# Side-chain replacements in a minibinder against a Pseudomonas DUF4822 protein

The target was a DUF4822 domain-containing protein from Pseudomonas.

Target sequence: MTDIIKNIKLGINSENKPQDLAHKIAADERFDVKFSKPFPPIEKFEATHTWYASFTGDSRSIIGRHQTLQNFYQLTLITPRELKSGTYKLEDYGPGKHSVVFMVDGVSIKGGSVTYDVDDSRKSVKATLKFDIVYESTPYTVAADIFLLATGEL

Starting binder sequence: MTFEEYFIRELFRLPSTSARRAMAAVFQAVQFAYAASPEAAREVLRQNRDSLPAEEGDPLAEVRRRLEVFVEIAERHGFGEVPEEYVR

Modelled complex:
Amino acid sequence: MTDIIKNIKLGINSENKPQDLAHKIAADERFDVKFSKPFPPIEKFEATHTWYASFTGDSRSIIGRHQTLQNFYQLTLITPRELKSGTYKLEDYGPGKHSVVFMVDGVSIKGGSVTYDVDDSRKSVKATLKFDIVYESTPYTVAADIFLLATGEL
Amino acid sequence: MTFEEYFIRELFRLPSTSARRAMAAVFQAVQFAYAASPEAAREVLRQNRDSLPAEEGDPLAEVRRRLEVFVEIAERHGFGEVPEEYVR
């Protein structure tokens, strides 16, 4: 476990400088994020980089990052390593849990659900995600439609 | 404020894009480790803190200083609600 975690690049190379190992989203992949109404921090979430892999051996992660010169936003789903197709309630992260991380300052996540369609023979995942947030005392619903191929070992 | 919310807030307070990217990478590693256990997540925090430079002037020293606080929080209080004394 610890050695596997050390092998995850930290965005810092051997010269102690930041390094981005993100994979650019492919043409046959999708990571579409929508908001129930205009969401002030993000006019449009356009994932430029994606991951679908098991980084620790104990979980899978499905990640979309909107990264430009001015913006750095990320949406992450974390799942048990033995992910099966189905619908799951989103919970605080932990062993056996399905969780979401939305990397935007000032957001509180209030719950939601995700539906996975997993095809390990093709190393693909389809995910339909819907969760509620509060930002500056205003509620929003975030919906995502995801289709990714594995970017590393599952 | 949860551990996750506080970590993200502190990430956005870092002065440079490279420091923010480094801290985001640590956060991802912690989240992945936490899916295994809270102790694995604490170990990831400690190891990343220890791997970063401490010297003033290094752009990554600010990340190390943040991780020192997060190690303290994770060890003393866990990964749930962050005590108000840290949030200010």
């Amino acid at each position: 476990m610890t050695d596997i975690i050390k092998n995850i690049k930290l965005g810092i190379n051997s010269e102690n400088k930041p390094q981005d190992l993100a994979h650019k989203i492919a043409a046959d992949e999708r990571f579409d994020v929508k908001f129930s109404k205009p969401f002030p921090p993000i006019e449009k979430f356009e994932a430029t980089h994606t991951w679908y892999a098991s980084f620790t051996g104990d979980s899978r992660s499905i990640i979309g990052r909107h990264q430009t010169l001015q913006n750095f936003y990320q949406l992450t789903l974390i799942t048990p390593r033995e992910l099966k197709s189905g619908t799951y309630k989103l919970e605080d992260y932990g062993p056996g849990k399905h969780s979401v991380v939305f990397m935007v300052d000032g957001v509180s996540i209030k719950g939601g659900s995700v539906t996975y369609d997993v095809d390990d023979s093709r190393k693909s995942v389809k995910a339909t995600l819907k969760f509620d947030i509060v930002y500056e005392s205003t509620p929003y619903t975030v919906a995502a439609d995801i289709f990714l191929l594995a970017t590393g070992e599952l | 404020m949860t551990f996750e919310e506080y970590f993200i807030r502190e990430l956005f307070r870092l002065p440079s894009t490279s420091a923010r990217r480094a801290m985001a990478a640590v956060f991802q590693a912690v989240q992945f480790a936490y899916a295994a256990s809270p102790e694995a997540a604490r170990e990831v925090l400690r190891q990343n803190r220890d791997s970063l430079p401490a010297e003033e002037g290094d752009p990554l020293a600010e990340v190390r200083r943040r991780l020192e606080v997060f190690v303290e929080i994770a060890e003393r209080h866990g990964f749930g609600e962050v005590p108000e004394e840290y949030v200010r």

All structures and outcomes reported here were predicted computationally and, although plausible, have not been verified by measurement.

## F12->R, Q31->A and N48->R

The first variant replaced binder F12, which lay against target V104 and D105; Q31, which touched target Y93 and V101; and N48, which had no stable partner. The combination was computed to be strongly unfavorable. No reliable binding arrangement emerged, possibly because nonpolar contact was lost, though no single replacement could be blamed.

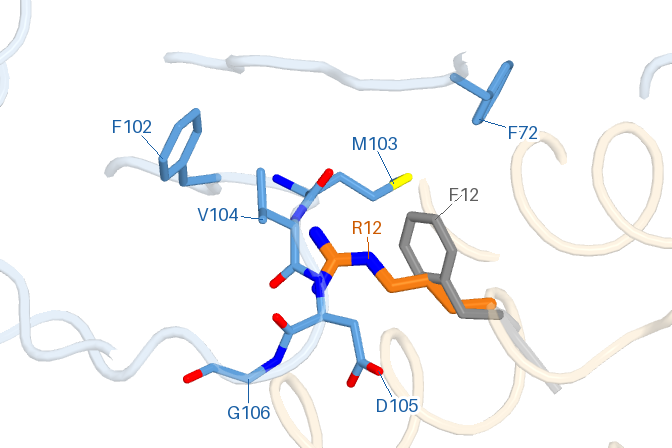
F12->R overlaid on the earlier pose near target M103, V104 and D105, with the old side chain gray, the new one orange and target residues blue. Each close-up shows one of several predicted models, with close polar atoms joined by dashes; a bond that most other predictions lack is treated as absent in the text.

## S18->E and R21->L

In binder helix 2, S18 had no lasting target contact, while R21 rested on target F72. Replacing both was expected to help greatly, and this variant became the best design so far. L21 kept the F72 contact and E18 remained free, but the binder shifted, bringing its L11 to target F72 and its F32 to target I78. Leucine may have suited the aromatic surface better than charged arginine, although its effect was not isolated.

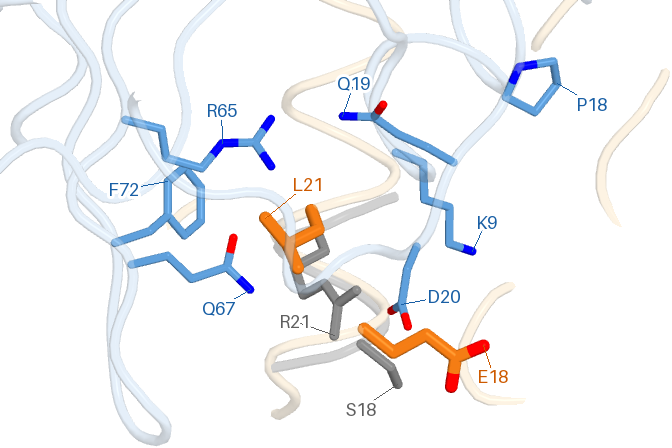
R21->L and S18->E with target P18, R65, Q67 and F72.

## Q28->H, Q31->M and A36->Y

Further along helix 2, Q28 hydrogen-bonded to target Q74 and T76 and touched M103, Q31 met target I78, Y93 and V101, and A36 met target D58. These replacements were expected to hurt. H28 and Y36 preserved the old contacts, whereas M31 retained only Y93, a loss that may have outweighed gains elsewhere.

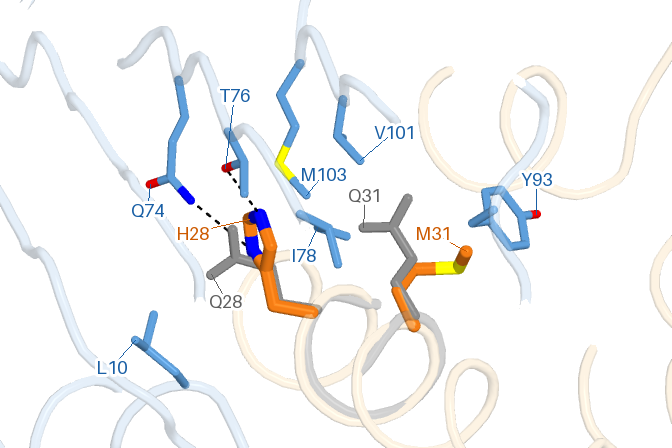
Q28->H and Q31->M with target Q74, T76, I78, Y93 and V101.

## F12->D

F12, in binder helix 1, covered target M103, V104 and D105. Aspartate here was computed to be highly unfavorable. The binder could no longer be placed with confidence, suggesting that this largely nonpolar patch needed a hydrophobic partner, in keeping with the variant containing R12.

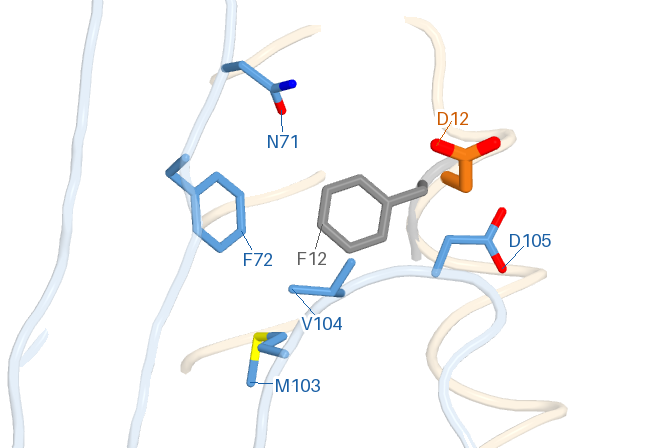
F12->D overlaid on the earlier pose beside target F72, M103, V104 and D105.

## A33->E and Q47->I

Binder A33 in helix 2 only grazed target T56, and Q47 in helix 3 made no persistent contact. The pair was expected neither to help nor to hurt and was not kept. E33 settled against T56 and binder I8 reached target V104, apparently to little effect, while I47 remained unengaged.

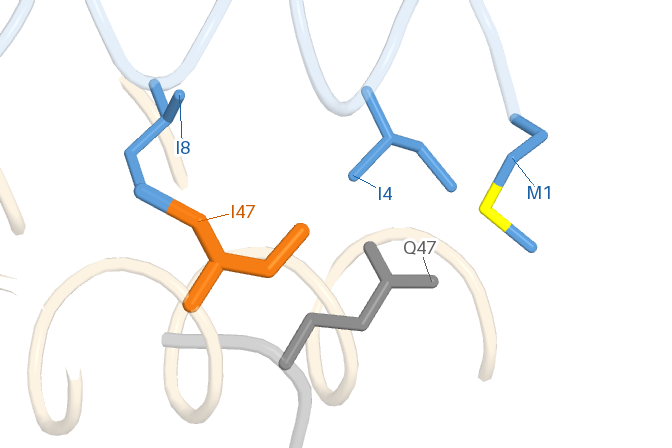
Q47->I with target M1, I4 and I8.

## T17->L

T17, in the binder loop before helix 2, brushed target L69 and Q70. Leucine was computed to be strongly favorable and was carried forward. It nestled among target P18, L69, Q70 and N71, while binder R9, F12 and L21 gained contacts with target D105, F72 and R65, respectively. The longer nonpolar side chain probably filled space between target loops that threonine could not reach.

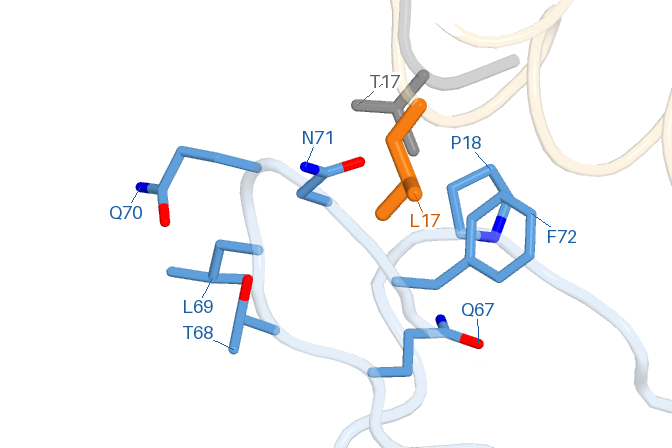
T17->L with target P18, L69, Q70 and N71.

## F32->W

F32 in binder helix 2 sat against target F55, T56, S61 and I78. Tryptophan was computed to be roughly neutral, so phenylalanine stayed. W32 kept F55 and T56, lost I78 and hydrogen-bonded to S61. The site seemed to accept a larger aromatic ring without rewarding it.

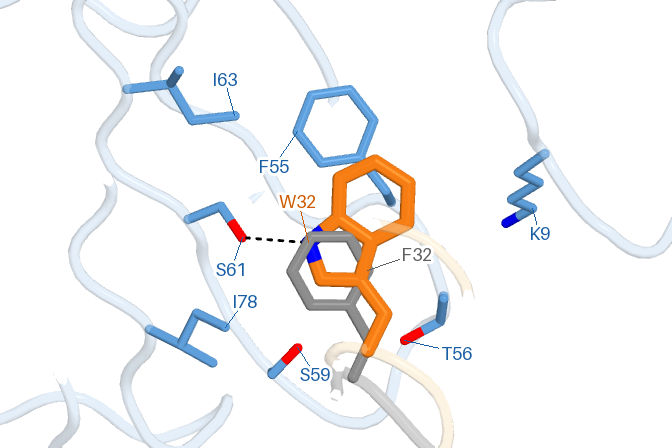
F32->W with target F55, T56, S61 and I78.

## L17->I, R20->F and L21->G

Binder L17 lay among target P18 and L69 to N71, R20 hydrogen-bonded to target N71 and touched F72, and L21 met target P18, R65 and F72. Together, the replacements were expected to hurt. The binder moved, I17 and G21 held no stable contacts, and F20 kept only F72. Glycine's missing side chain and poor helix propensity may have contributed, as may the lost hydrogen bond or isoleucine's different branching.

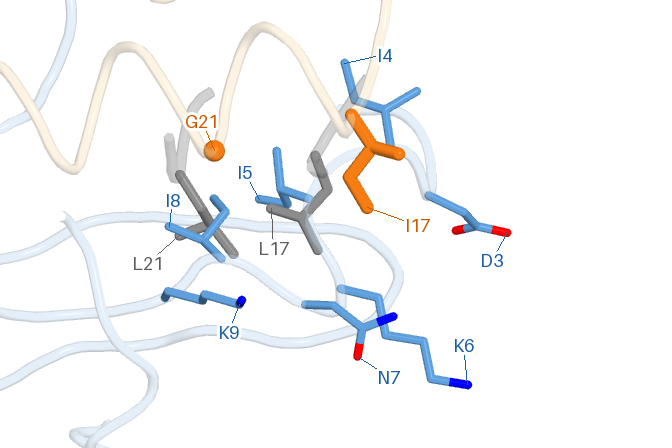
L17->I and L21->G with target residues D3 to K9.

## F32->E

This variant put a carboxylate in place of the binder ring that contacted target F55, T56, S61 and I78. It was computed to be very unfavorable. In a shifted pose, E32 merely skimmed target K9 and L21, and binder Q28 lost its hydrogen bond to target Q74. A charge was probably ill suited to this partly hydrophobic site.

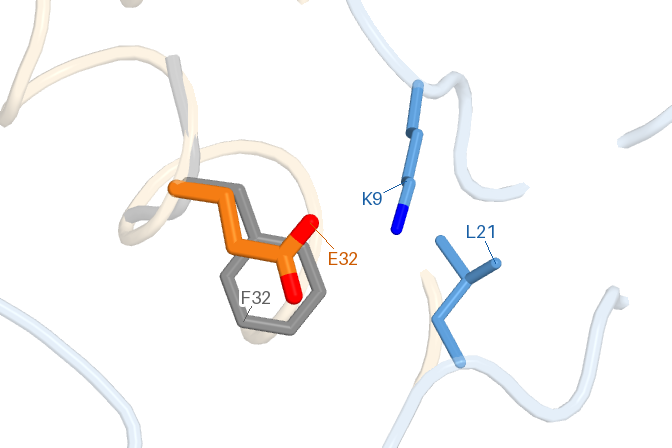
F32->E near target K9 and L21, with the old binder overlaid on the new pose.

## L17->F, A24->S and F32->Y

Binder L17 occupied the target loops around L69, A24 faced target F72 and M103, and F32 adjoined target F55 and I78. Changing all three was expected to hurt severely. No dependable complex was predicted, so added bulk at position 17 could not be distinguished from added polarity at 24 or 32 as a cause.

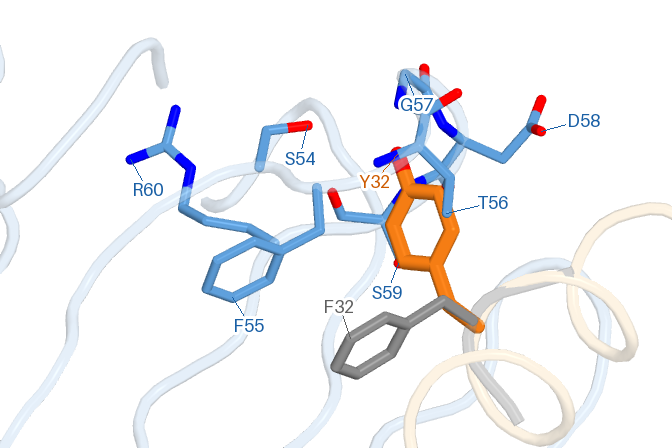
F32->Y overlaid on the earlier pose near target F55, T56 and S59.

## Y34->L

Y34, late in binder helix 2, leaned on target Y93 and G94. Leucine was expected to make little difference and was not adopted at this step. L34 touched only Y93, which suggested that the ring and its G94 contact were dispensable.

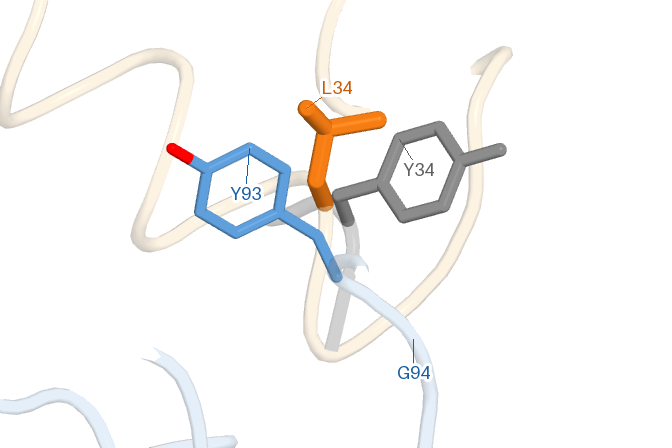
Y34->L with target Y93 and G94.

## Q31->R, Y34->L and F79->M

Binder Q31 contacted target I78, Y93 and V101, Y34 contacted target Y93 and G94, and the loop residue F79 had no regular partner. This set was computed to be favorable and became the best design so far. R31 retained I78 and V101 and hydrogen-bonded to target S99, L34 met Y93, and M79 grazed it. Binder F27 also engaged target V101 and M103. Because Y34->L alone had been neutral, arginine's long stem and polar tip offered a plausible explanation, but M79 or a joint effect could not be excluded.

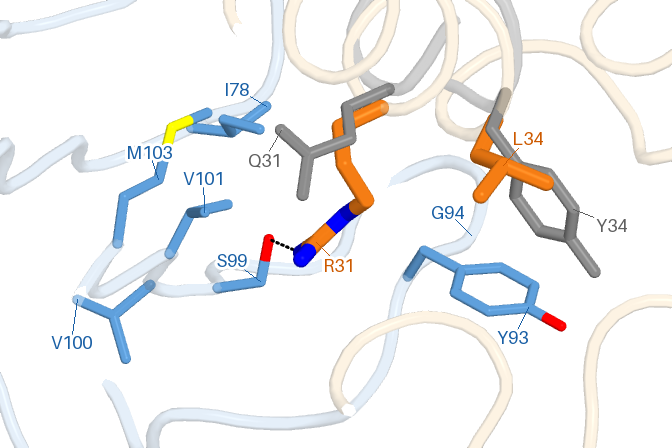
Q31->R and Y34->L with target I78, Y93, S99 and V101.

## L17->P and F32->E

Binder L17 still lay against target P18 and L69 to N71, and F32 against target F55, T56, S61 and I78. The double replacement was computed to be strongly unfavorable. P17 disengaged, and binder R20 lost its bond to target N71. E32 formed hydrogen bonds with target F55, T56, S59 and S61, partly through backbone atoms, but these apparently could not repay the lost nonpolar contact and the cost of removing water from a charge.

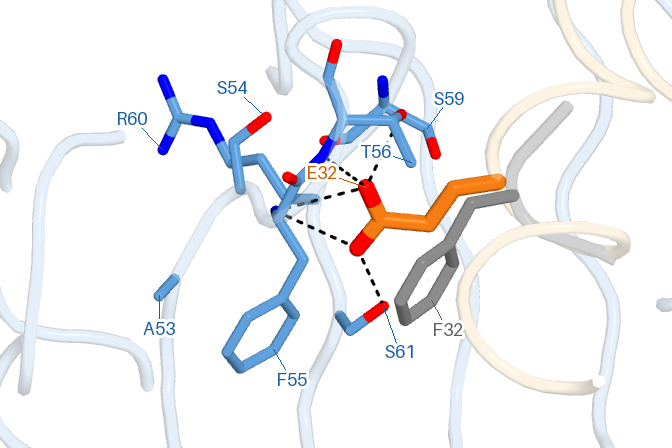
F32->E with target F55, T56, S59 and S61.

## R9->K and R20->Y

R9 in binder helix 1 touched target D105, and R20 in helix 2 hydrogen-bonded to target N71. Exchanging both arginines was expected to hurt greatly. The binder's placement became uncertain, leaving no contacts to explain the result. Lysine preserved the charge, making R20->Y the more drastic change, but neither was examined alone.

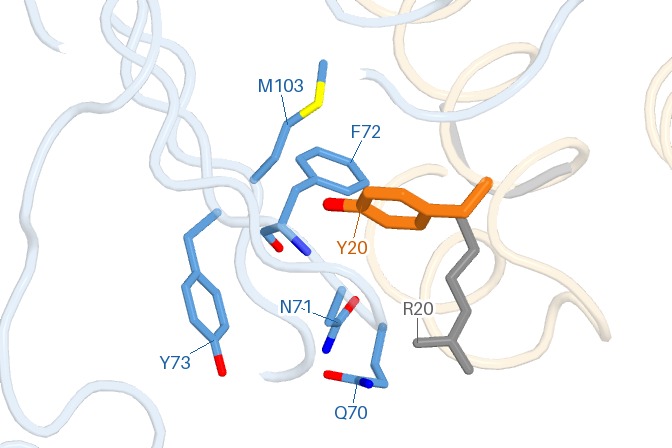
R20->Y overlaid on the earlier pose near target Q70, N71 and F72.

## F32->L

Here a smaller hydrophobic side chain replaced the binder ring lying on target F55, T56, S61 and I78. The change was computed to be highly unfavorable. L32 no longer reached S61, and binder Q28 lost its hold on target Q74 and M103. Given that tryptophan had been tolerated, the site seemed to need aromatic size or shape as well as hydrophobicity.

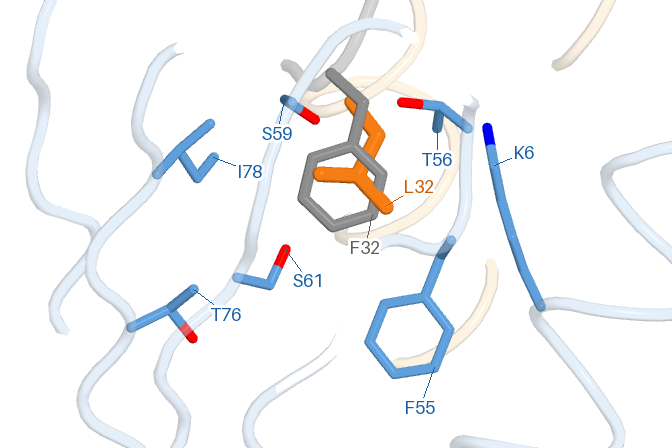
F32->L with target F55, T56, S61 and I78.

## F27->I and S51->Y

F27 in binder helix 2 spanned target V101 and M103, while S51 in helix 3 lightly touched target M1. This pair was expected to hurt badly. I27 kept only M103, and Y51 met target N16. Binder F12 lost target F72, and binder Q28 lost its bond to target Q74. Either removing the central ring or adding peripheral bulk may have disturbed the fit.

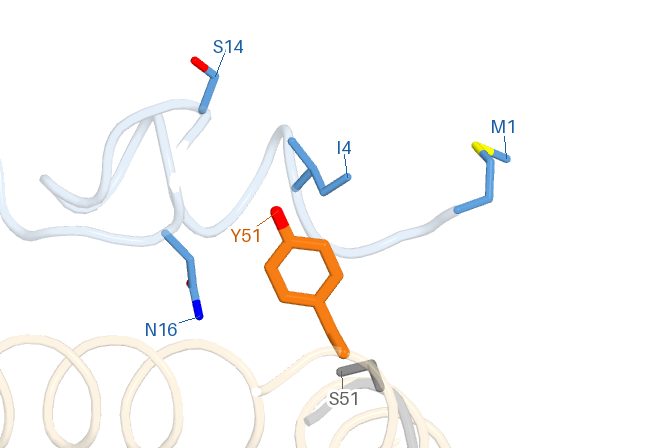
S51->Y with target M1, I4, S14 and N16.

## The resulting design and the target's preferences

The best design overall carried T17->L, S18->E, R21->L, Q31->R, Y34->L and F79->M, a combination computed to be far more favorable than the start.

Final binder sequence: MTFEEYFIRELFRLPSLEARLAMAAVFQAVRFALAASPEAAREVLRQNRDSLPAEEGDPLAEVRRRLEVFVEIAERHGMGEVPEEYVR

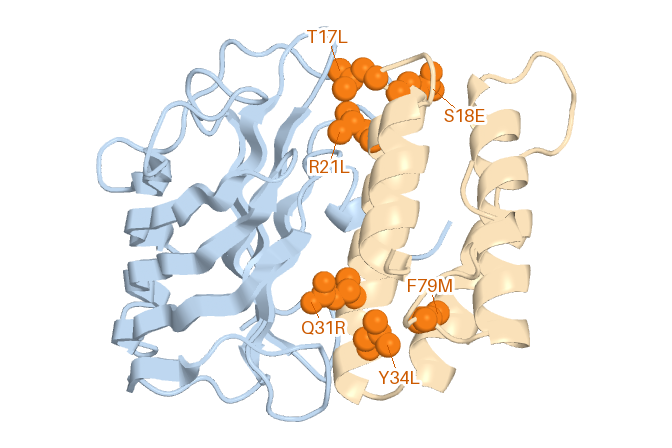
The final complex, with the target pale blue, the binder pale orange and side chains that differ from the start shown as orange spheres.

The predictions favored an interface carried by binder helix 2, supported by helix 1 and the connecting loop. Single replacements gave the clearest preferences: phenylalanine at position 12 against target M103 to D105, leucine at 17 between target P18 and L69 to N71, and phenylalanine or tryptophan at 32 against target F55, T56 and S61.

Combined replacements pointed, less certainly, to leucine at binder position 21 beside target F72, phenylalanine at 27 over target V101 and M103, and arginines at 20 and 31 to hydrogen-bond with target N71 and S99. Binder Q28 bonded to target Q74 and T76, and several unfavorable variants lost the Q74 bond. Position 34 accepted either tyrosine or leucine.

The predictions disfavored acidic residues at binder positions 12 and 32, leucine at 32, and combinations that withdrew position 17 from the target loops, even when new hydrogen bonds formed elsewhere.